Mutating a helical minibinder against the mitochondrial 10 kDa heat shock protein

The target is the mitochondrial 10 kDa heat shock protein of amniotes.

Target sequence: MAGQAFRKFLPLFDRVLVERSAAETVTKGGIMLPEKSQGKVLQAKVVAVGSGSKGKGGEIQPVSVKVGDKVLLPEYGGTKVVLDDKDYFLFRDGDILGKYVD

Starting binder sequence: SRRRERERLFEIYDRAMDQAKREYESYIEAFERELARLDAEAAAAGGSPGALAENRRRYEEASRRFLERLERMQEYYERFFERLAELLAAL

In silico complex, binder last:
């Protein structure tokens, strides 16, 4: 039901709401990773999208991703939104580095 | 004329979209300012477990207020644009 809870974000214009993937704290062999060696998780799942922004010709330019897409985020940026004790982040569509296609 | 009236309705639409975007940007800027203030207050409190828990609770309250503002904005503009679409269809 997370997607239904975030339908209230629909007027996001050119912004996208994402949920970052969990960070790994243990190696495949069971060894605890030190905090210094844990990279910031830059993979995320799109949970809500805006309708886009007005282009130079007056047309709405839709965002490049859709709900459910896996994306790669920049290390810096995004605005944290906390809902039901979970962290989500708002990013401009143009600031998302890419999306994963299987 | 029908052409002139259609042009007027598109001008109204364009102005409303510009206003909606400005309101949205204002809401997100205010939200970001509130979050920055909450972070500064938590840092000044020294980062005790109690201070961190209070900071997180306040983050969620701010986030919910922000989302409620967006929801109210969505409801208003959806009705406004639906009415414009009806007027355009009647031309």
């Amino acid at each position: 039901m997370a997607g239904q809870a975030f339908r209230k974000f629909l007027p996001l214009f050119d912004r996208v709401l994402v949920e970052r993937s969990a960070a790994e704290t243990v190696t495949k062999g069971g060894i605890m990773l030190p905090e210094k060696s844990q990279g910031k998780v830059l993979q995320a799942k799109v949970v809500a999208v805006g309708s886009g922004s007005k282009g130079k010709g007056g047309e709405i330019q839709p965002v490049s991703v859709k709900v459910g897409d896996k994306v790669l985020l920049p290390e810096y940026g995004g605005t944290k939104v906390v809902l039901d004790d979970k962290d989500y982040f708002l990013f401009r569509d143009g600031d998302i580095l890419g999306k994963y296609v299987d | 004329s029908r052409r002139r009236e259609r042009e007027r309705l598109f001008e109204i639409y364009d102005r409303a979209m510009d206003q909606a975007k400005r309101e949205y940007e204002s809401y997100i800027e205010a939200f970001e300012r509130e979050l920055a203030r909450l972070d500064a207050e938590a840092a000044a409190a020294g980062g005790s477990p109690g201070a961190l828990a209070e900071n997180r609770r306040r983050y969620e309250e701010a986030s919910r207020r922000f989302l409620e503002r967006l929801e109210r904005m969505q409801e208003y503009y959806e009705r406004f644009f639906e009415r414009l679409a009806e007027l355009l269809a009647a031309l």

Every structure and binding outcome here comes from computation, and nothing has been measured.

We begin with a candidate carrying R56E, F66H, L67A and L70Y, all on the binder's second helix. In the starting design, our baseline, Arg56 forms salt bridges with the target's Asp85 and Asp87. Phe66 rests on target Leu90, Leu67 meets Leu83, and Leu70 grazes Pro11 and Leu12. Predicted binding is far weaker, and the baseline stays. The binder cannot be placed reliably, so we have no new contacts to read. Charge reversal beside two aspartates and lost hydrophobic surface are both plausible causes.

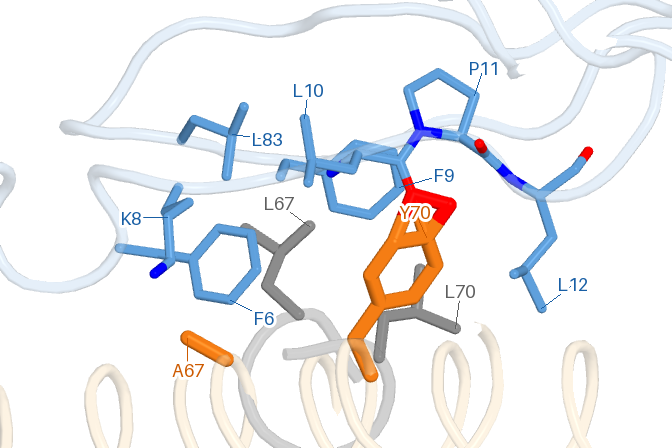
L70Y and L67A near target Phe9, Pro11, Leu12 and Leu83, with old side chains gray, new ones orange and target residues blue. These views use one predicted model apiece and draw its polar contacts as dashes; the text follows the consensus of the predictions, so the two can differ.

Next is E32M, on the first helix, where the glutamate lies against the target's Thr79 and hydrogen bonds to it. This mutation is predicted to destabilize the complex severely, and we discard it. No dependable binding arrangement emerges. Methionine has similar reach but lacks the carboxylate, which suggests that the polar bond matters.

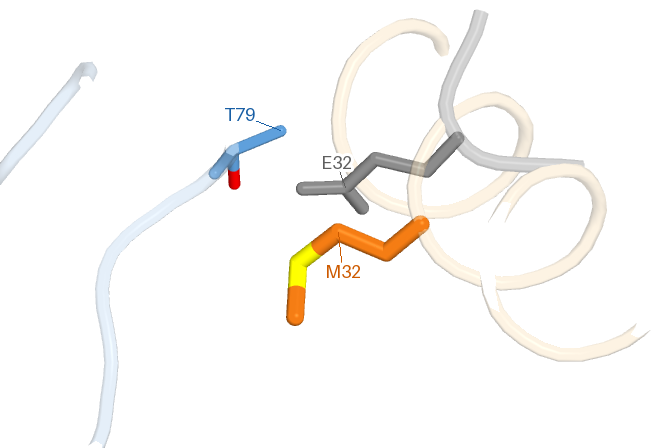
E32M beside target Thr79.

Now take R56M. Besides its two salt bridges, the binder's arginine hydrogen bonds to the backbone of target Asp85, though it also sits near the positive Lys80. Predicted affinity is much lower, so arginine stays. The binder's placement is again uncertain. A neutral side chain probably gives up far more at this acidic patch than it gains by escaping the lysine.

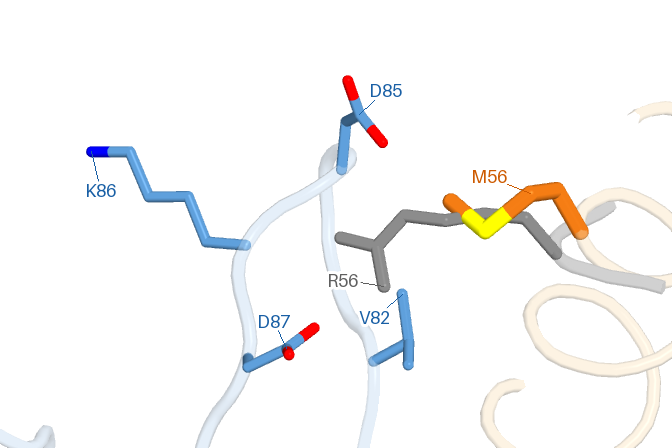
R56M laid onto the earlier design's pose, with target Val82, Asp85, Lys86 and Asp87.

The next candidate pairs K21E with Y59Q. The binder's Lys21 only brushes target Phe13 and Asp14, while its Tyr59 leans on Lys80 and Val82. Together they are predicted to boost binding, and this becomes the baseline. Glu21 settles against target Phe13, and Gln59 hydrogen bonds to Lys80. An amide is a natural partner for a lysine's charged tip, but either mutation could supply the gain.

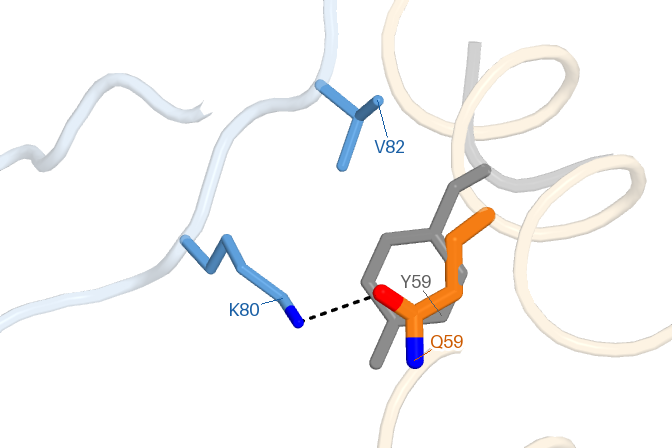
Y59Q with target Lys80 and Val82.

Y24F removes a hydroxyl from the first helix. The tyrosine covers the target's Pro11, Leu12, Phe13 and Arg15 and hydrogen bonds to the Leu12 backbone. Predicted binding is stronger, and we carry Phe24 forward. The ring keeps all those neighbors without the hydrogen bond, so aromatic packing seems to be what counts in this setting.

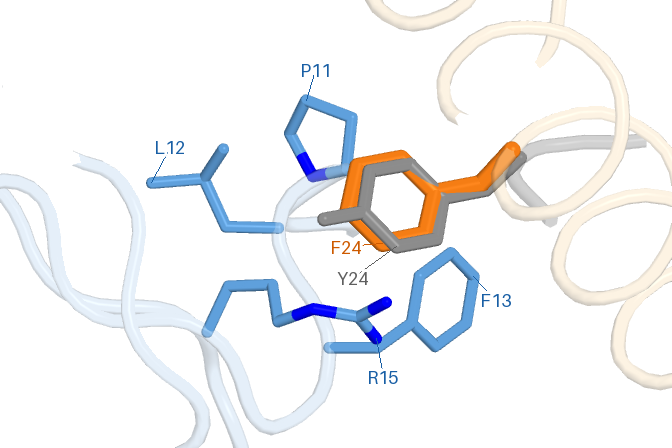
Y24F among target Pro11, Leu12, Phe13 and Arg15.

Consider F24I with E32F, replacing that ring and the glutamate bonded to target Thr79. The pair is predicted to be highly damaging and is dropped. Ile24 touches target Phe9 and Pro11 but leaves Leu12, Phe13 and Arg15. Phe32 reaches Thr79 without a hydrogen bond. That second loss echoes E32M, so we cannot assume the missing ring is responsible.

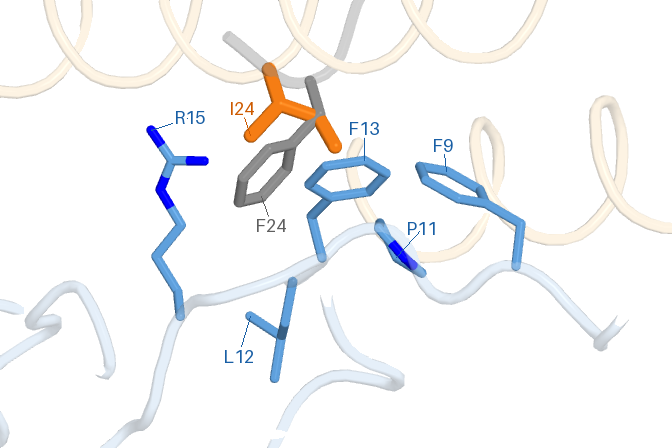
F24I with target Phe9, Pro11, Leu12, Phe13 and Arg15.

A42Y alters a first-helix alanine that has no lasting contact with the target. Predicted affinity is essentially unchanged, and the baseline stands. The tyrosine finds no partner either, presumably because it lies too far from the interface.

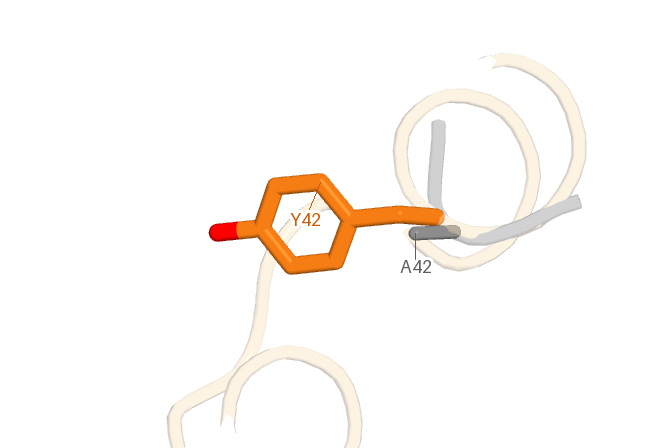
A42Y, with no target residue close enough to be drawn.

We turn to E21Q, F24L, I28P and F66W. The binder's Glu21 touches target Phe13, Phe24 spans Pro11 through Phe13 plus Arg15, Ile28 meets Arg15, and Phe66 meets Leu90. This set is predicted to diminish binding sharply, so we leave it. The binder shifts. Gln21 hydrogen bonds to target Arg15, Leu24 loses Pro11, Trp66 moves to Thr79 and Val81, and Pro28 has no steady partner. Binder Glu25 also loses its salt bridge to Arg15. A helix-disrupting proline is a likely culprit, though it is not tested alone.

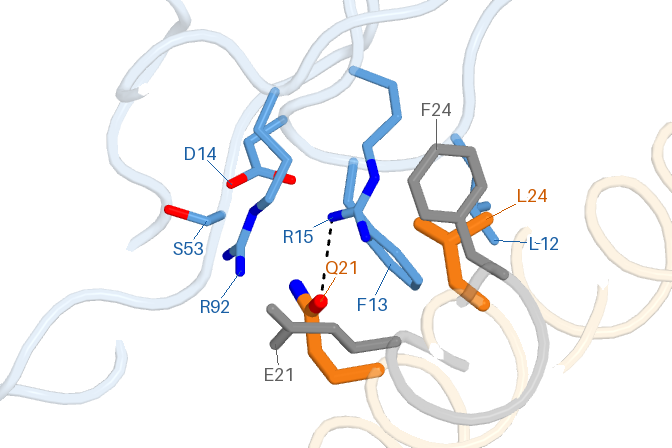
F24L and E21Q, with the old binder laid onto the new pose, near target Leu12, Phe13, Asp14 and Arg15.

Another candidate combines M17Y, F24Y, E25D and L70V. In the baseline, Met17 touches the target's Phe9, Phe24 covers its Pro11 to Arg15 stretch, Glu25 bridges Arg15 and Arg92 while sitting near Asp14, and Leu70 skims Pro11 and Leu12. The combination is predicted to stabilize the complex, and we adopt all four. The binder repositions, with Tyr17 against target Phe13, Lys54 and Ile60, and Val70 against Leu12. Tyr24 regains its bond to the Leu12 backbone. The shorter Asp25 keeps both salt bridges and no longer crowds target Asp14, which may ease repulsion. These changes come together, so we cannot say tyrosine now beats phenylalanine at 24.

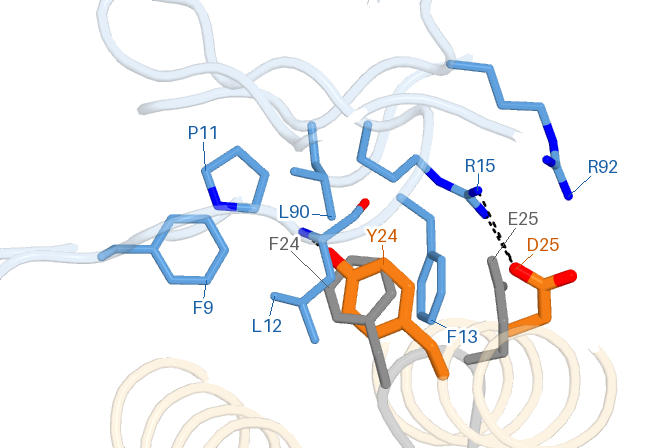
F24Y and E25D with target Leu12, Phe13, Arg15 and Arg92.

Now we try D25E and L67F. The binder's Asp25 pairs with the two target arginines, and its Leu67 contacts Phe9, Val81 and Leu83. The mutations are predicted to be tolerated, with no real gain, so the baseline holds. Glu25 keeps both bridges but approaches target Asp14 again, and Phe67 retains only Phe9. Either acid appears workable at 25, unless the two mutations offset each other.

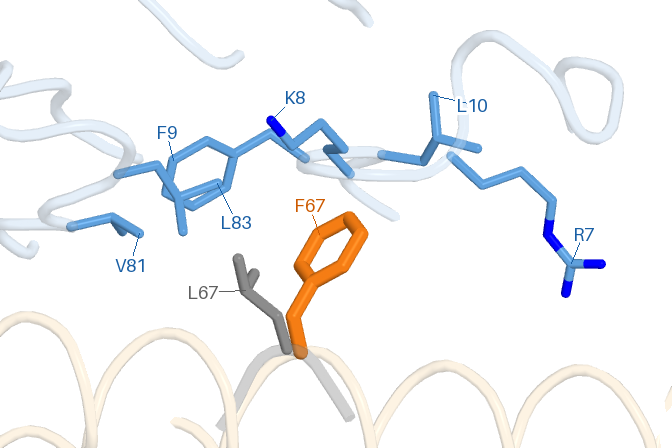
L67F near target Phe9, Val81 and Leu83.

Y24V comes with L35D. Tyr24 holds the target's Leu12, Phe13 and Arg15, while Leu35, farther along the first helix, just reaches Lys80. Predicted affinity falls a long way, and neither is kept. Val24 touches only target Leu12, Asp35 forms no salt bridge with Lys80, and binder Gln59 loses its bond to that lysine. Valine is probably too small to stand in for the ring, although the aspartate may contribute.

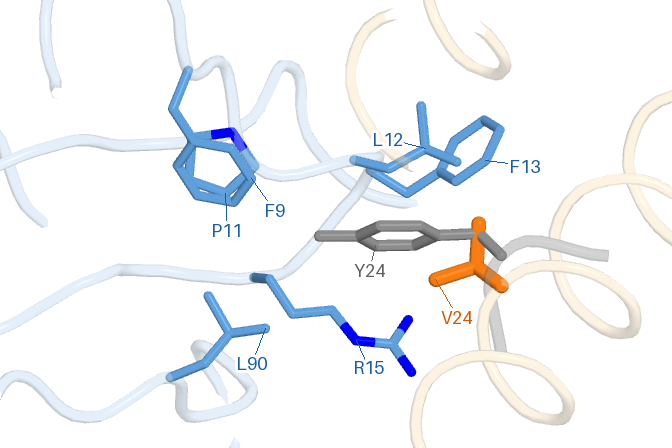
Y24V with target Leu12, Phe13 and Arg15.

With E21Y we replace a glutamate resting on target Phe13. Predicted binding stays about level, and we keep Glu21. The tyrosine maintains that contact, adds target Asp14, and hydrogen bonds to both Asp14 and Arg15. Why this brings no benefit is unclear, but it warns us against judging a design by its contacts alone.

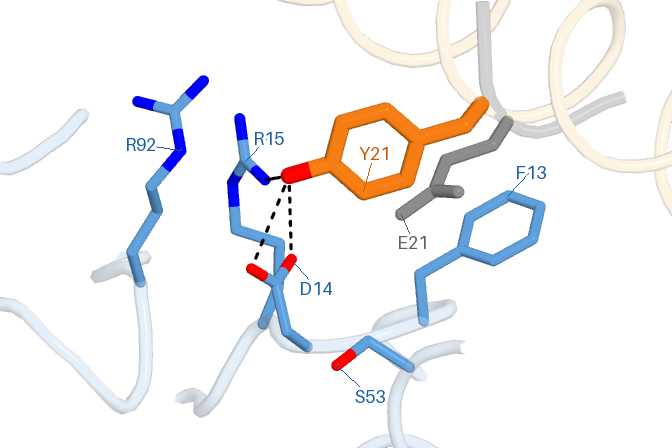
E21Y with target Phe13, Asp14 and Arg15.

Y24M changes only the tyrosine that lies over target Leu12, Phe13 and Arg15 and bonds to the Leu12 backbone. Predicted affinity is lower, so Tyr24 remains. Methionine reaches Leu12 and Arg15 but loses Phe13 and the hydrogen bond. Since phenylalanine did well without that bond earlier, the flat ring is the likelier missing ingredient.

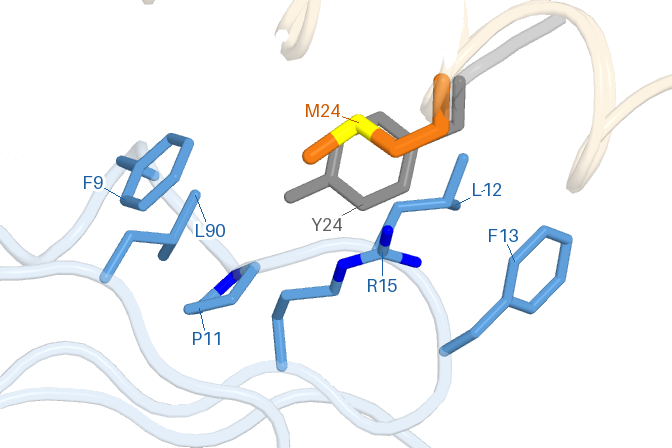
Y24M with target Leu12, Phe13 and Arg15.

The following candidate carries D25F, E32K, E60A and R64M. On the first helix, Asp25 bridges target Arg15 and Arg92, and Glu32 bonds to Thr79. On the second, Glu60 touches target Val82 and Leu83 and bonds to the backbone of Asp84 and Asp85, while Arg64 touches Leu83 and bridges Asp84. The set is predicted to destabilize the complex greatly and is set aside. Phe25 merely leans on target Arg15, Lys32 grazes Gly78 and Thr79, Ala60 keeps only Val82, and Met64 disengages. Losing so many polar links probably explains the drop, but we cannot divide the blame.

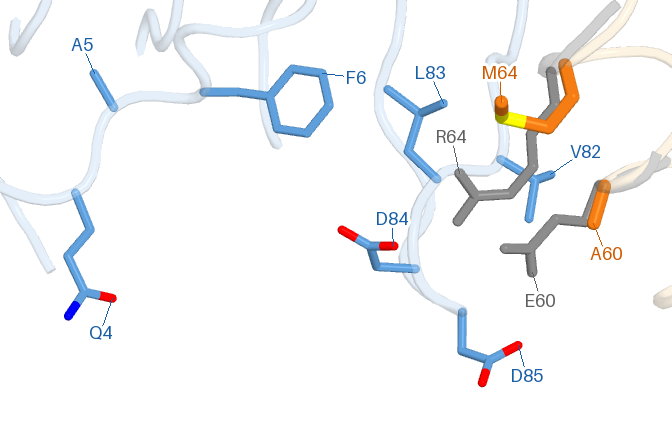
E60A and R64M with target Val82, Leu83, Asp84 and Asp85.

Next come Y13A and F66L. The binder's Tyr13 has no consistent partner, and its Phe66 now sits against target Phe9. Predicted affinity hardly moves, and the baseline is unchanged. Ala13 stays out of contact and Leu66 still meets Phe9, suggesting that an aliphatic side chain can serve there.

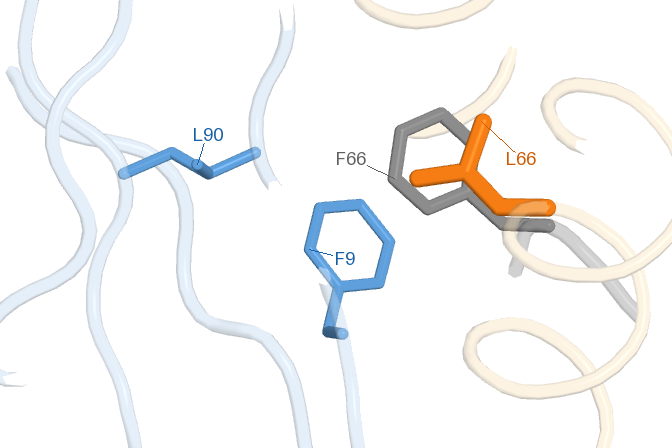
F66L with target Phe9 and Leu90.

L67V and Q74R both lie on the second helix. Leu67 contacts the target's Phe9, Val81 and Leu83, and Gln74 contacts Leu12. This pair is predicted to be advantageous and gives us a new baseline. Val67 keeps only Phe9, and Arg74 lies against Leu12 without forming a salt bridge. The contacts offer no clear reason for the gain, or for crediting one mutation over the other.

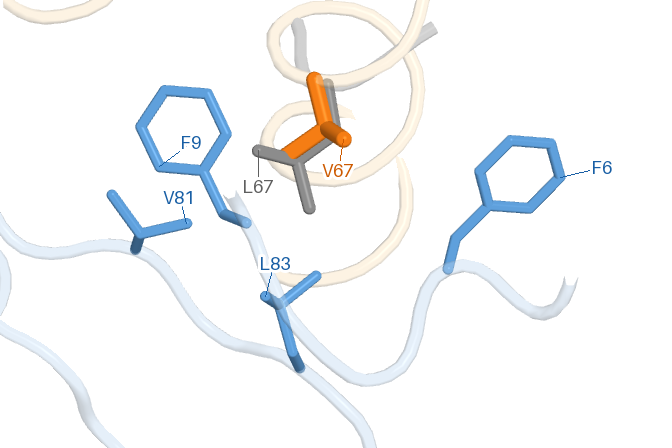
L67V with target Phe9, Val81 and Leu83.

I28F enlarges a first-helix residue set among target Arg15, Thr79 and Leu90. Predicted binding is much weaker, and we retain isoleucine. The phenylalanine has the same neighbors, while binder Phe66 loses target Phe9. The ring may be too bulky to let the helices seat properly, though the contacts alone do not establish that.

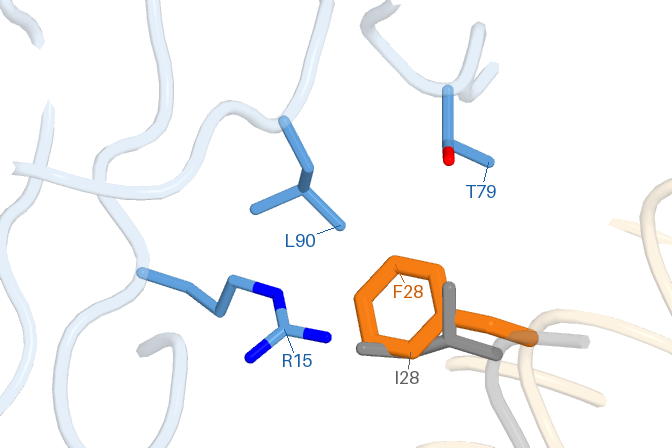
I28F among target Arg15, Thr79 and Leu90.

E68V replaces a second-helix glutamate with no persistent target contact. It is predicted to be neutral, so we stay with the baseline. Valine makes no steady contact either, consistent with a position outside the binding face.

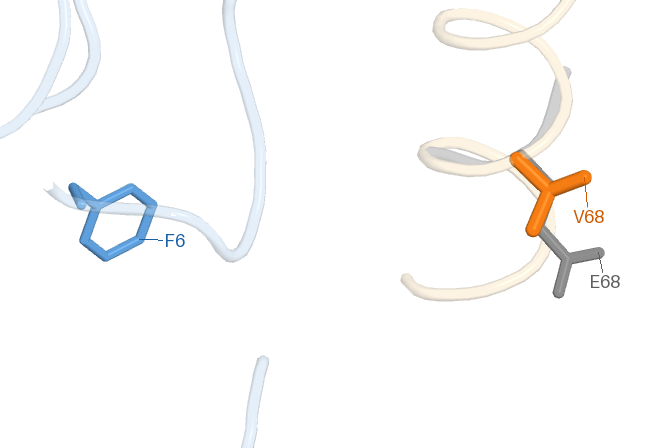
E68V near target Phe6.

V70L and R74Q restore two starting residues. The binder's Val70 touches target Phe9 and Leu12, and its Arg74 touches Leu12. The pair is predicted to diminish binding and is not adopted. Gln74 still meets Leu12, but Leu70 keeps only Phe9. The binder's Ala20 also loses target Phe13, and its Phe66 loses Phe9. Valine may fit this patch better, or arginine may matter at 74, and this candidate cannot tell us which.

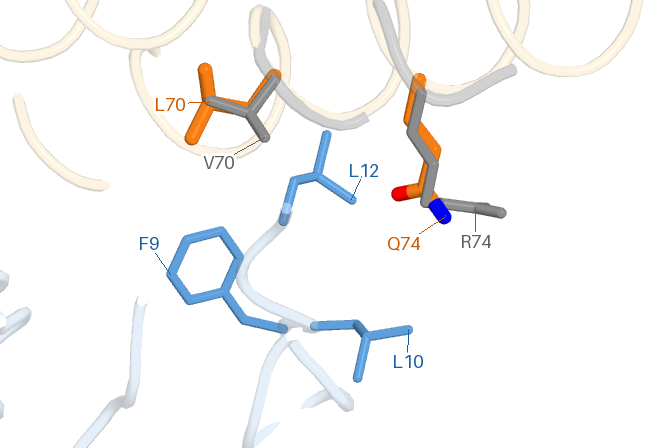
V70L and R74Q with target Phe9, Leu10 and Leu12.

The best design overall is therefore the baseline reached with L67V and Q74R. It also carries M17Y, K21E, E25D, Y59Q and L70V, and its predicted binding is far stronger than the starting design's, with a confidently modelled interface.

Final binder sequence: SRRRERERLFEIYDRAYDQAEREYDSYIEAFERELARLDAEAAAAGGSPGALAENRRRQEEASRRFVERVERMREYYERFFERLAELLAAL

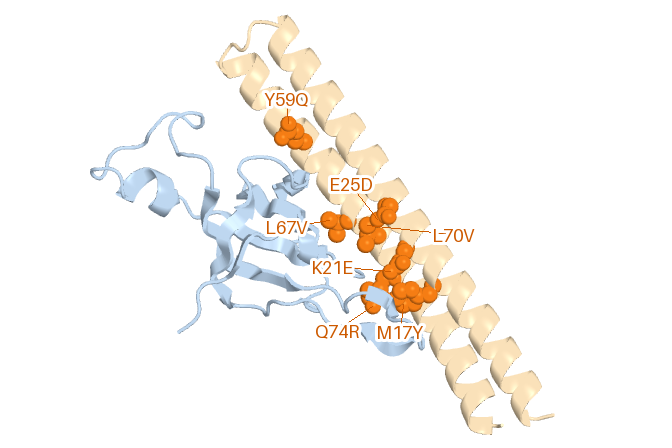
The whole final complex, with the target pale blue, the binder pale orange and side chains that differ from the start as orange spheres.

So what does this target want? The predictions favor hydrophobic cover over its Phe9, Leu12 and Phe13. That means an aromatic ring at binder position 24, either tyrosine or phenylalanine, and isoleucine at 28 beside target Arg15, Thr79 and Leu90. The best design extends this cover with Tyr17, Phe66, Val67 and Val70, and places Arg74 against target Leu12, though none of these is tested alone.

Around that patch, the predictions favor matched polar groups. The clearest cases are the binder's Glu32, bonded to target Thr79, and its Arg56, facing Asp85 and Asp87. Evidence from combined mutations also supports an acid at 25 for target Arg15 and Arg92, glutamine at 59 for Lys80, and Glu60 and Arg64 along the loop containing Asp84.

The predictions argue against replacing Glu32 or Arg56 with hydrophobic residues, giving up the ring at 24, or putting a bulky ring, and probably proline, at 28. Changes at positions away from the interface, such as 42 and 68, are expected to do little.